User: The target is a type II toxin-antitoxin system RelE/ParE family toxin from Treponema sp.: MPNTIHYSPEALADMDDTYDYIRFELQNPIAAKNTIDGIRNAIQDLKTLDNIGVKVFLPNGLETAYRFIHFKKYLIFYRQIEHDVFIDRIMHESRDYIRILFGDVIK

The starting binder is this nanobody, numbered sequentially: QVQLQESGGGLVQAGGSLRLSCAASGSLLDLSRLGWYRQAPGKQRELVAVIVGLLLGYADSVKGRFTISRDNAKNTVYLQMDSLRPEDTAVYYCNASPRGYDDAEYWGQGTQVTVSS

Structure prediction before any mutation:
């Protein structure tokens, strides 16, 4: 049975922000669409492929609850509990994702 | 353009250790997402370990056995592989990306790791 994908409100906003940045700040509507489509396609692979993400560890070696996959330079952070995949955040690797994930909104 | 060259592969008995090295032709400080992939015959290439900023990522199959690290002074990325198993047999590839929104990826030519029982 395939996994069920659940987007958090934060992840949906992250995708909108990604699209808006590329489309309007970088003035590249083709890349904006291709990036969002690529991110969605990478997430769809999690429906059928349980082992494509890596487990995330902090610099001190502590294991976190997160896994990630990537599309280009966009990191897709998620948790998987049995057959449920929870997409928590989606952001470019140049962003302060450590603070976003662990400083403000972990839970 | 950065060139990546892996070394340190070879034949090793199960339970043994190897350390792979990936020498970069430029500064690691100009790169983001430094990683190791592997590809066994007949299988798709898979991400094994990765450094993204301060975070480390490991595939479940190598967690606790492999350690990724970097030496910025030597412009080299390492993969320490302990408690090797026959299923770790593969060609191991180093991968990196430039910083910023440049989507380029750099790949090494690969180094063979063979683990015999």
């Amino acid at each position: 049975m395939p996994n069920t994908i659940h987007y958090s409100p934060e992840a949906l906003a992250d995708m909108d922000d990604t699209y808006d940045y590329i489309r309007f700040e970088l003035q590249n509507p083709i890349a904006a669409k291709n990036t969002i489509d690529g991110i969605r396609n990478a997430i769809q692979d999690l429906k059928t492929l349980d082992n494509i993400g890596v487990k995330v560890f902090l610099p001190n070696g502590l294991e976190t609850a997160y896994r990630f996959i990537h599309f280009k330079k966009y990191l897709i952070f998620y948790r998987q509990i049995e057959h449920d995949v929870f997409i928590d955040r989606i952001m470019h690797e140049s962003r302060d994702y450590i603070r976003i994930l662990f400083g403000d909104v972990i839970k | 353009q950065v060139q990546l060259q892996e070394s340190g592969g070879g034949l090793v008995q199960a339970g043994g250790s190897l350390r792979l090295s990936c020498a970069a032709s430029g500064s690691l400080l100009d790169l983001s997402r430094l990683g190791w992939y592997r590809q066994a015959p007949g299988k798709q290439r898979e991400l094994v370990a990765v450094i993204v900023g301060l975070l480390l990522g490991y595939a479940d199959s190598v967690k606790g056995r492999f350690t990724i690290s970097r030496d910025n002074a030597k412009n080299t990325v390492y993969l320490q592989m302990d408690s090797l198993r026959p299923e770790d047999t593969a060609v191991y590839y180093c991968n990196a990306s430039p910083r910023g929104y440049d989507d380029a990826e750099y790949w090494g030519q690969g180094t063979q790791v063979t683990v015999s029982s």

Model: All structures and changes in binding here are predictions, not measurements.

User: Binder Arg99, in CDR3, only grazes target Lys73. Hypothetically, would p.Arg99Pro make binding worse or better?

Model: Better, as predicted, so it is kept. Proline also only grazes Lys73, but binder Ser97 gains a hydrogen bond to target Glu93, and binder Asp102 a salt bridge to Lys73. The benefit probably comes indirectly, through the surrounding loop.

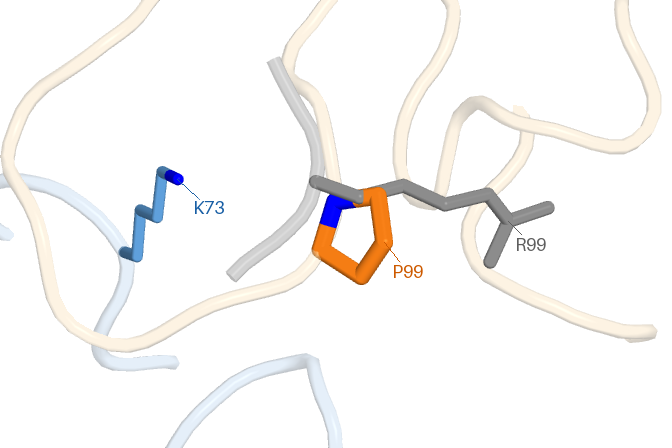
p.Arg99Pro beside target Lys73, with the old side chain gray, the new one orange and target residues blue. Each close-up shows one of several predicted models, with close polar atoms joined by dashes; the text follows the consensus of the predictions, so the two can differ.

User: Binder Gly57, in CDR2, brushes target Val54 and Lys55. Would you expect p.Gly57Leu to destabilise the complex?

Model: Yes, it is likely destabilised severely, and no reliable binding arrangement emerges. The binder residues on either side form backbone hydrogen bonds with a target strand, which may leave no room for a side chain here.

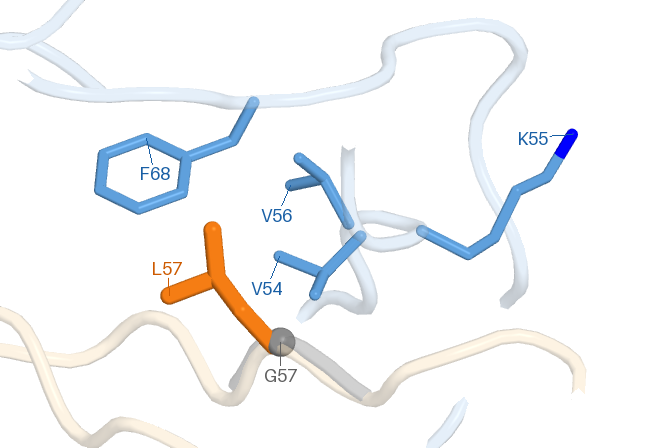
p.Gly57Leu with target Val54, Lys55, Val56 and Phe68.

User: Binder Leu56 pairs its backbone with target Phe57, Gly57 skims target Val54 and Lys55, and Ala104 in CDR3 skims target Lys73. What does p.Leu56Phe + p.Gly57Arg + p.Ala104Asp do to the complex's strength?

Model: It is predicted to weaken it greatly, leaving the binder's placement uncertain. Given the previous step, losing the glycine is the main suspect, though the mutations cannot be separated here.

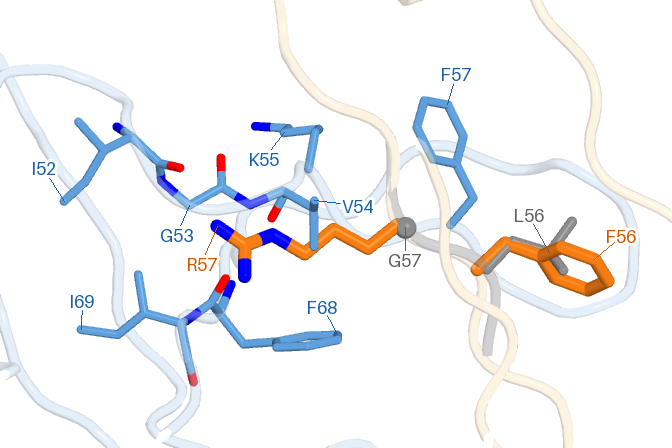
p.Gly57Arg and p.Leu56Phe laid onto the earlier design's pose, near target Val54, Lys55, Phe57 and Phe68.

User: Binder Pro99 hardly meets target Lys73. Weaker or stronger: the binder with p.Pro99Lys?

Model: Neither, by prediction, so proline stays. Lysine is just as peripheral. Binder Tyr101 gains a hydrogen bond to target Ser94, while binder Gly100 loses one to target His92. Since flexible lysine does about as well, proline's rigidity alone seems not to explain its advantage over arginine.

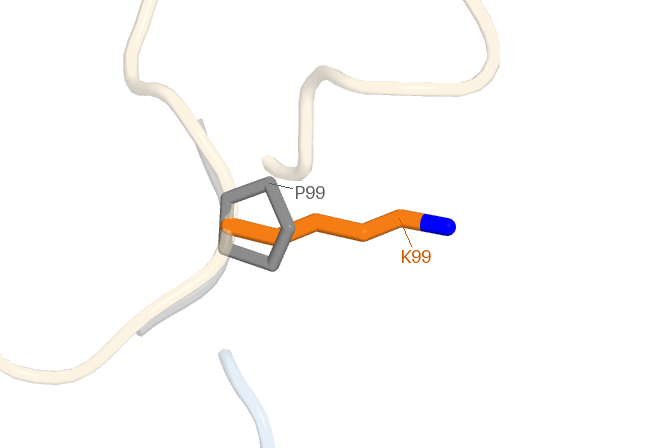
p.Pro99Lys, with no target residue close enough to be drawn.

User: Binder Arg33, in CDR1, lies against target Glu93 and forms a salt bridge with it. Is p.Arg33Asn likely to hurt the interaction?

Model: Yes, it likely hurts it. Asparagine offers Glu93 only a hydrogen bond, and binder Ser97 and Asp102 lose their links to target Glu93 and Lys73. A short, neutral, polar group apparently gives up the charge pairing without enough in return.

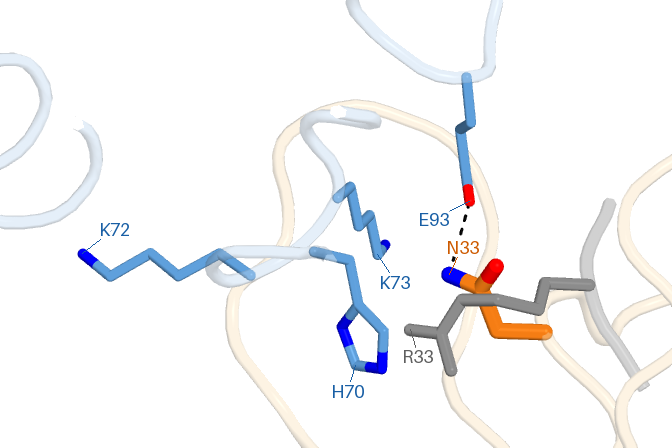
p.Arg33Asn among target His70, Lys72, Lys73 and Glu93.

User: Binder Tyr101, in CDR3, rests against target Tyr21, Leu26 and His92. Would p.Tyr101Pro make binding worse or better?

Model: Worse, in the prediction. Proline retains only a faint contact with His92. It is probably too short to cover the largely hydrophobic patch that the aromatic ring reaches.

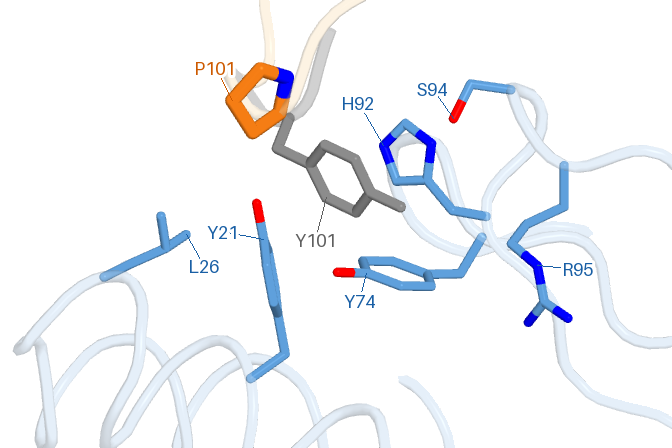
p.Tyr101Pro with target Tyr21, Leu26 and His92.

User: In CDR1, binder Leu31 has no consistent target contact and Ser32 hydrogen-bonds to target Glu93. Binder Leu56 pairs with target Phe57's backbone. Would you expect p.Leu31Phe + p.Ser32Thr + p.Leu56Phe to destabilise the complex?

Model: No, it is likely stabilised, and all three carry forward. Phe31 still has no lasting contact, and Thr32 keeps the hydrogen bond. Phe56 keeps the backbone pairing and adds contact with target Pro59, while binder Leu54 and Leu55 lose touch with target Pro59 and Leu58, respectively. Aromatic rings sit well against proline, but no single mutation can be credited.

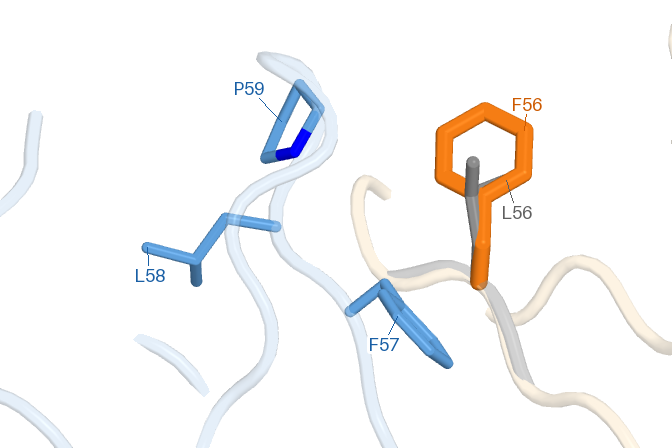
p.Leu56Phe beside target Phe57, Leu58 and Pro59.

User: Binder Ser97, in CDR3, hydrogen-bonds to target Glu93. What does p.Ser97Tyr do to the complex's strength?

Model: Nothing notable is predicted, and serine stays. The tyrosine trades that bond for contact with target Lys73, while binder Arg33 gains hydrogen bonds to target His70 and the backbone of Lys72. Gains and losses may cancel.

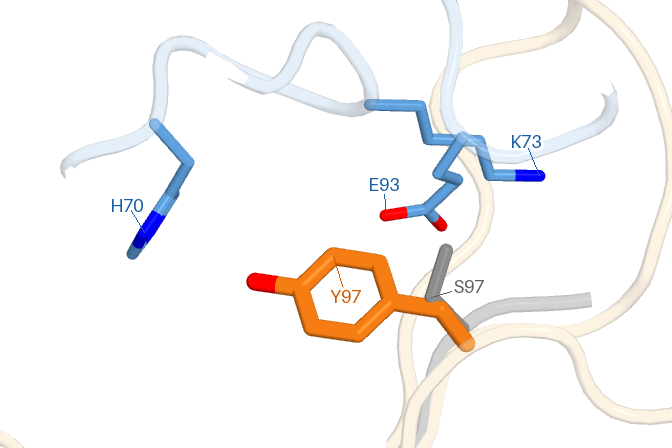
p.Ser97Tyr near target His70, Lys73 and Glu93.

User: Binder Leu55 nestles among target Val56, Phe77, Tyr97 and Ile98. Binder Tyr58 pairs with target Lys55's backbone and leans on target Phe57, and binder Asp102 forms a salt bridge with target Lys73. Weaker or stronger with p.Leu55Tyr + p.Tyr58Asn + p.Asp102Thr?

Model: Far weaker, as modelled, with no dependable placement on the target. Crowding a hydrophobic pocket, removing an aromatic contact and losing a charge pair could each contribute.

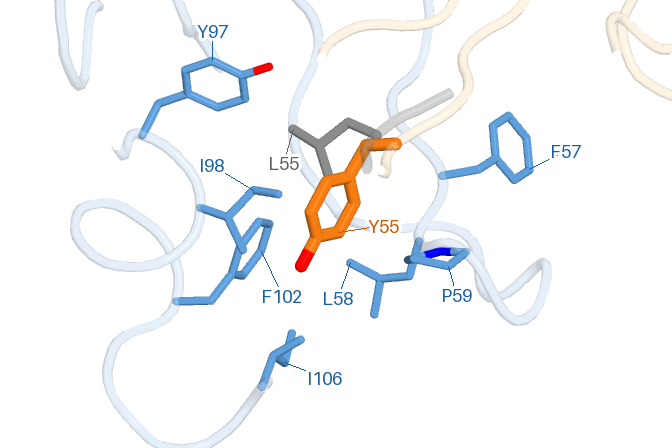
p.Leu55Tyr laid onto the earlier design's pose, near target Leu58, Tyr97, Ile98 and Phe102.

User: Binder Leu54, in CDR2, touches target Ile98. Is p.Leu54Met likely to hurt the interaction?

Model: No, the interaction probably stays the same, so leucine remains. Methionine keeps Ile98 and also reaches target Pro59. Either hydrophobic side chain seems adequate here.

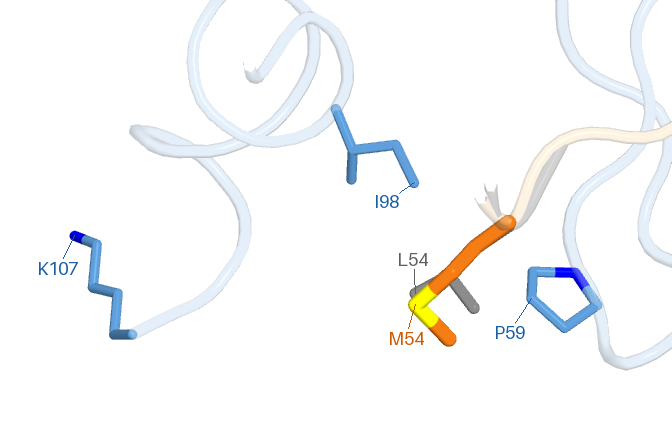
p.Leu54Met with target Pro59, Ile98 and Lys107.

User: Binder Arg33 still has its salt bridge to target Glu93. Hypothetically, would p.Arg33Leu make binding worse or better?

Model: The prediction is better, making this the best design so far. Leucine settles against target Phe68, His70 and Leu75. Binder Thr32 gains contact with target Tyr97, and binder Leu55 regains target Leu58. Binder Gly100 switches a backbone hydrogen bond from target Lys73 to Glu93, which binder Ser97 releases. Covering this nonpolar patch apparently outweighs the lost salt bridge, a compensation asparagine could not offer.

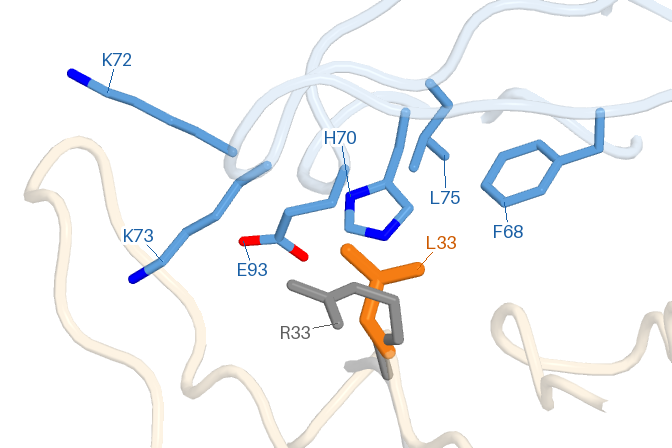
p.Arg33Leu with target Phe68, His70, Leu75 and Glu93.

User: Binder Gly57 still just skims target Val54 and Lys55. Would you expect p.Gly57Phe to destabilise the complex?

Model: Yes, it is likely destabilised badly, and the binder has no trustworthy placement. As with leucine, the side chain probably obstructs the close approach of the two backbones.

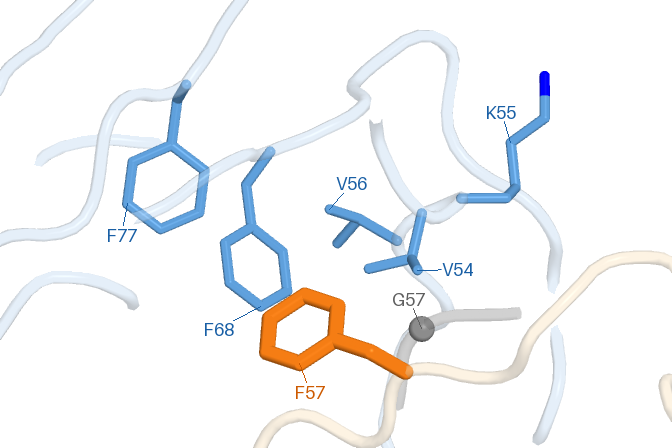
p.Gly57Phe near target Val54, Lys55, Val56, Phe68 and Phe77.

User: Binder Pro99 now lightly brushes target Lys73 and Glu93. What does p.Pro99Tyr do to the complex's strength?

Model: It weakens it sharply in the prediction. Tyrosine's own contacts are equally faint. Binder Gly100 regains its bond to Lys73, but binder Thr32 loses target Tyr97 and binder Tyr101 loses target Leu26. The ring may disturb the loop, though the contacts do not fully explain so large a drop.

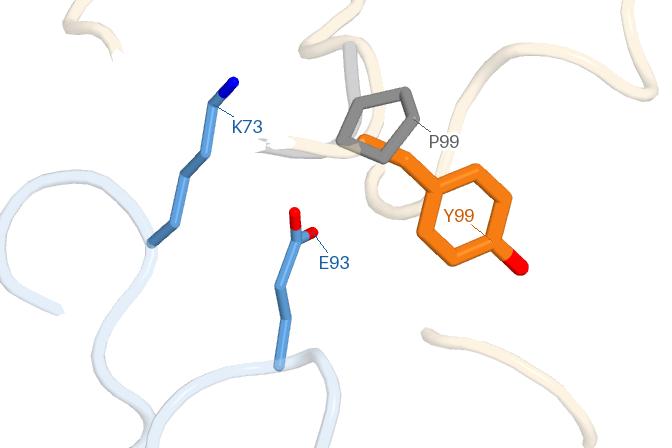
p.Pro99Tyr beside target Lys73 and Glu93.

User: Binder Tyr101 covers target Tyr21, Leu26 and His92. Weaker or stronger with p.Tyr101Phe?

Model: Neither is expected, and tyrosine is retained. Phenylalanine meets the same residues. Together with the proline result, this suggests that the ring matters and the hydroxyl is dispensable.

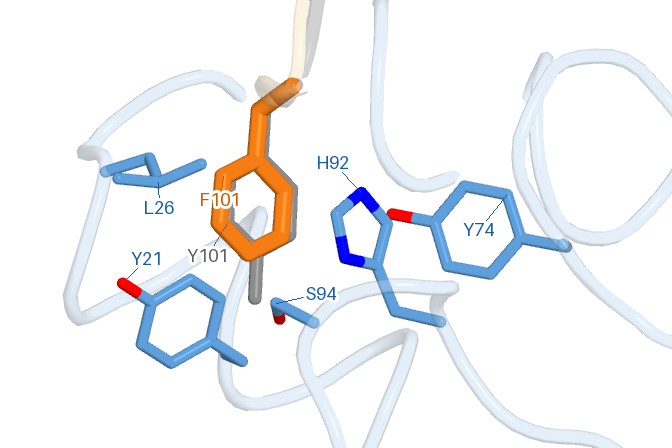
p.Tyr101Phe with target Tyr21, Leu26 and His92.

User: The backbone of binder Gly100, in CDR3, hydrogen-bonds to target His92 and Glu93. Is p.Gly100Ala likely to hurt the interaction?

Model: Yes, it likely hurts it a great deal. Alanine's backbone bonds to target Lys73 instead. The loop may need a shape or a tight fit that only glycine allows.

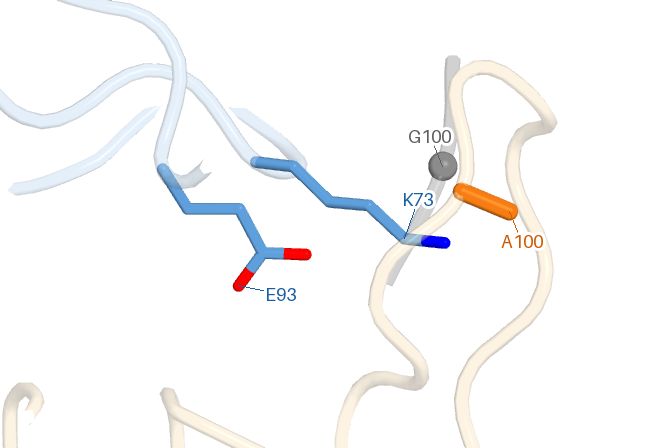
p.Gly100Ala near target Lys73 and Glu93.

User: Binder Leu33 touches target Phe68, His70 and Leu75. Binder Gly53 makes a backbone hydrogen bond to target Tyr97, and binder Leu55 sits among target Val56, Leu58, Phe77, Tyr97, Ile98 and Phe102. Would p.Leu33Val + p.Gly53His + p.Leu55Phe make binding worse or better?

Model: Much worse, by prediction. Val33 leaves the nonpolar patch for target Glu93. His53 hydrogen-bonds to the backbone of target Glu93 and Arg95, and Phe55 reaches target Pro59 and Ile106 but loses Phe77. Binder Thr32 loses its contacts, and binder Lys63 ends up near the similarly charged target Lys55 and Arg67. The bulkier CDR2 may disturb the fit, but the blame cannot be divided.

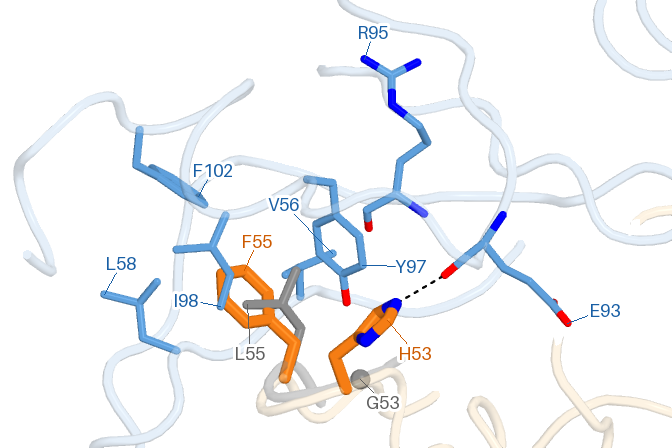
p.Leu55Phe and p.Gly53His with target Val56, Leu58, Glu93, Arg95, Tyr97, Ile98 and Phe102.

User: Binder Leu33 has those same contacts, while binder Pro98 and Asp102 hold target Lys73 by a backbone hydrogen bond and a salt bridge. Would you expect p.Leu33Ile + p.Pro98Trp + p.Asp102Gln to destabilise the complex?

Model: Yes, likely by a wide margin. Ile33 misses target Phe68, Trp98 keeps the backbone bond, and neutral Gln102 hardly reaches Lys73. Binder Gly100 loses its bonds to target His92 and Glu93, and binder Tyr101 loses target Tyr21. Together, the mutations seem to loosen CDR3's hold.

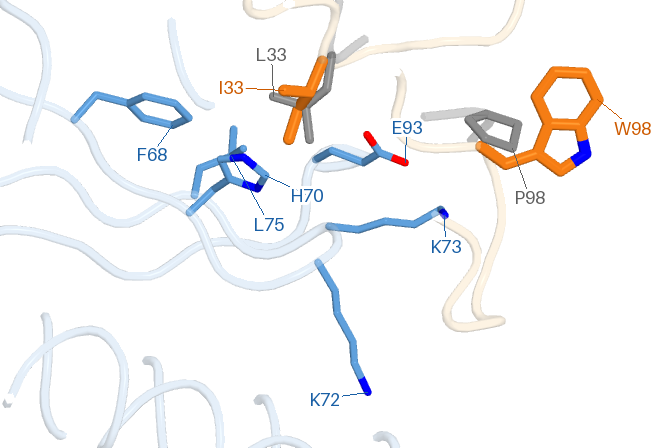
p.Leu33Ile and p.Pro98Trp near target Phe68, His70, Lys73 and Leu75.

User: Binder Leu33 lies on target Phe68, His70 and Leu75, Gly57 skims target Val54 and Lys55, and Ser97 skims target Lys73. What does p.Leu33Pro + p.Gly57Ser + p.Ser97Ala do to the complex's strength?

Model: It is computed to weaken it greatly, and the binder moves on the target. Pro33 meets Lys73, Ser57 meets Phe68, and Ala97 remains marginal. Binder Leu47 and Val50 lose target Val54 and Phe68, respectively. Even serine may be too large at position 57, although losing Leu33 could also be responsible.

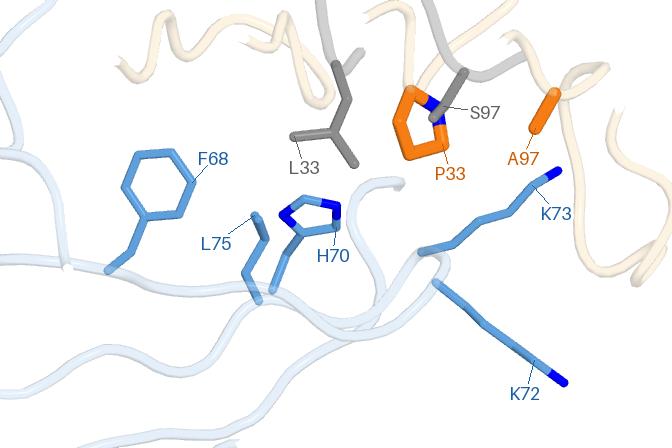
p.Leu33Pro and p.Ser97Ala with target Phe68, His70, Lys73 and Leu75.

User: Binder Gly53 bonds through its backbone to target Tyr97. Binder Tyr58 pairs with target Lys55 and leans on target Phe57, and binder Pro99 brushes target Lys73 and Glu93. Weaker or stronger with p.Gly53Pro + p.Tyr58Asn + p.Pro99Asp?

Model: Far weaker, in the prediction. Pro53 and Asn58 keep their backbone bonds, but Asn58 loses Phe57, and Asp99 brings negative charge close to Glu93. Binder Leu33 also loses target Leu75. Repulsion and lost hydrophobic contact are plausible causes, though neither is isolated.

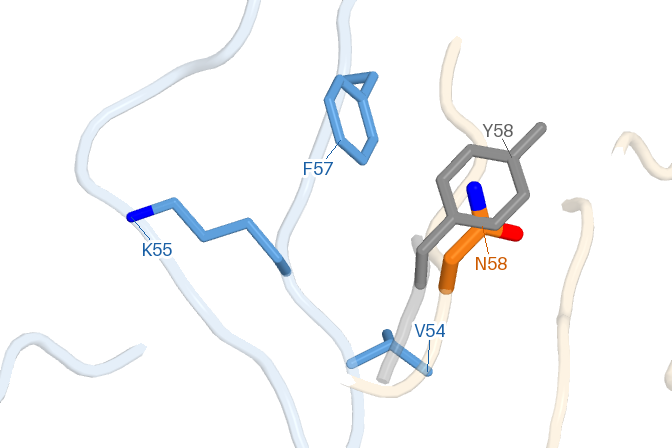
p.Tyr58Asn beside target Val54, Lys55 and Phe57.

User: Which design comes out best overall?

Model: The one carrying p.Leu31Phe + p.Ser32Thr + p.Arg33Leu + p.Leu56Phe + p.Arg99Pro. It is predicted to bind far better than the starting nanobody, with a confidently modelled interface: QVQLQESGGGLVQAGGSLRLSCAASGSLLDFTLLGWYRQAPGKQRELVAVIVGLLFGYADSVKGRFTISRDNAKNTVYLQMDSLRPEDTAVYYCNASPPGYDDAEYWGQGTQVTVSS

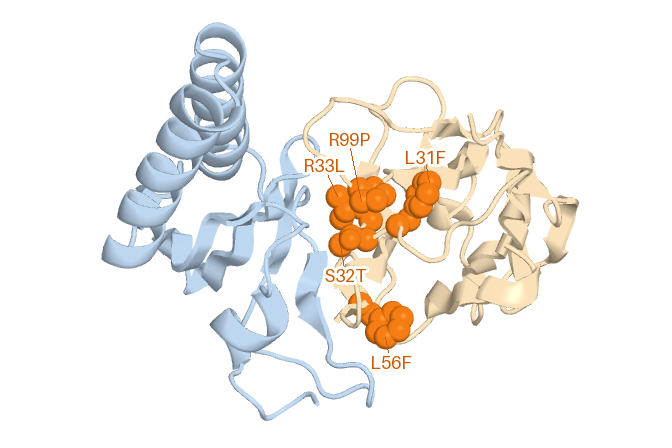
The whole final complex, with the target pale blue, the binder pale orange and side chains that differ from the start as orange spheres.

User: What does this target want from a binder?

Model: The predictions favor a CDR2 that lies tightly along the target's strand. Binder Phe56 and Tyr58 pair with the backbone of target Phe57 and Lys55, with glycine between them, while binder Leu55 fills the neighboring hydrophobic pocket. Leucine or methionine serves at binder position 54. In CDR1, they favor Leu33 on target Phe68, His70 and Leu75, with a small hydroxyl side chain at 32 for target Glu93.

In CDR3, they favor Gly100 against target His92 and Glu93, an aromatic ring at 101 over target Tyr21 and Leu26, and proline or lysine at 99. Binder Asp102 and Asp103 pair with target Lys73 and Lys72, and framework Asp60 and Lys63 with target Arg67 and Glu63, though none of these charges is changed alone.

The predictions argue against replacing binder Gly57 or Gly100, and against asparagine at 33, tyrosine at 99 or proline at 101. Aromatics at 55, replacing Gly53, asparagine at 58, aspartate at 99 and a neutral residue at 102 also look unfavorable, but that evidence comes only from combined mutations.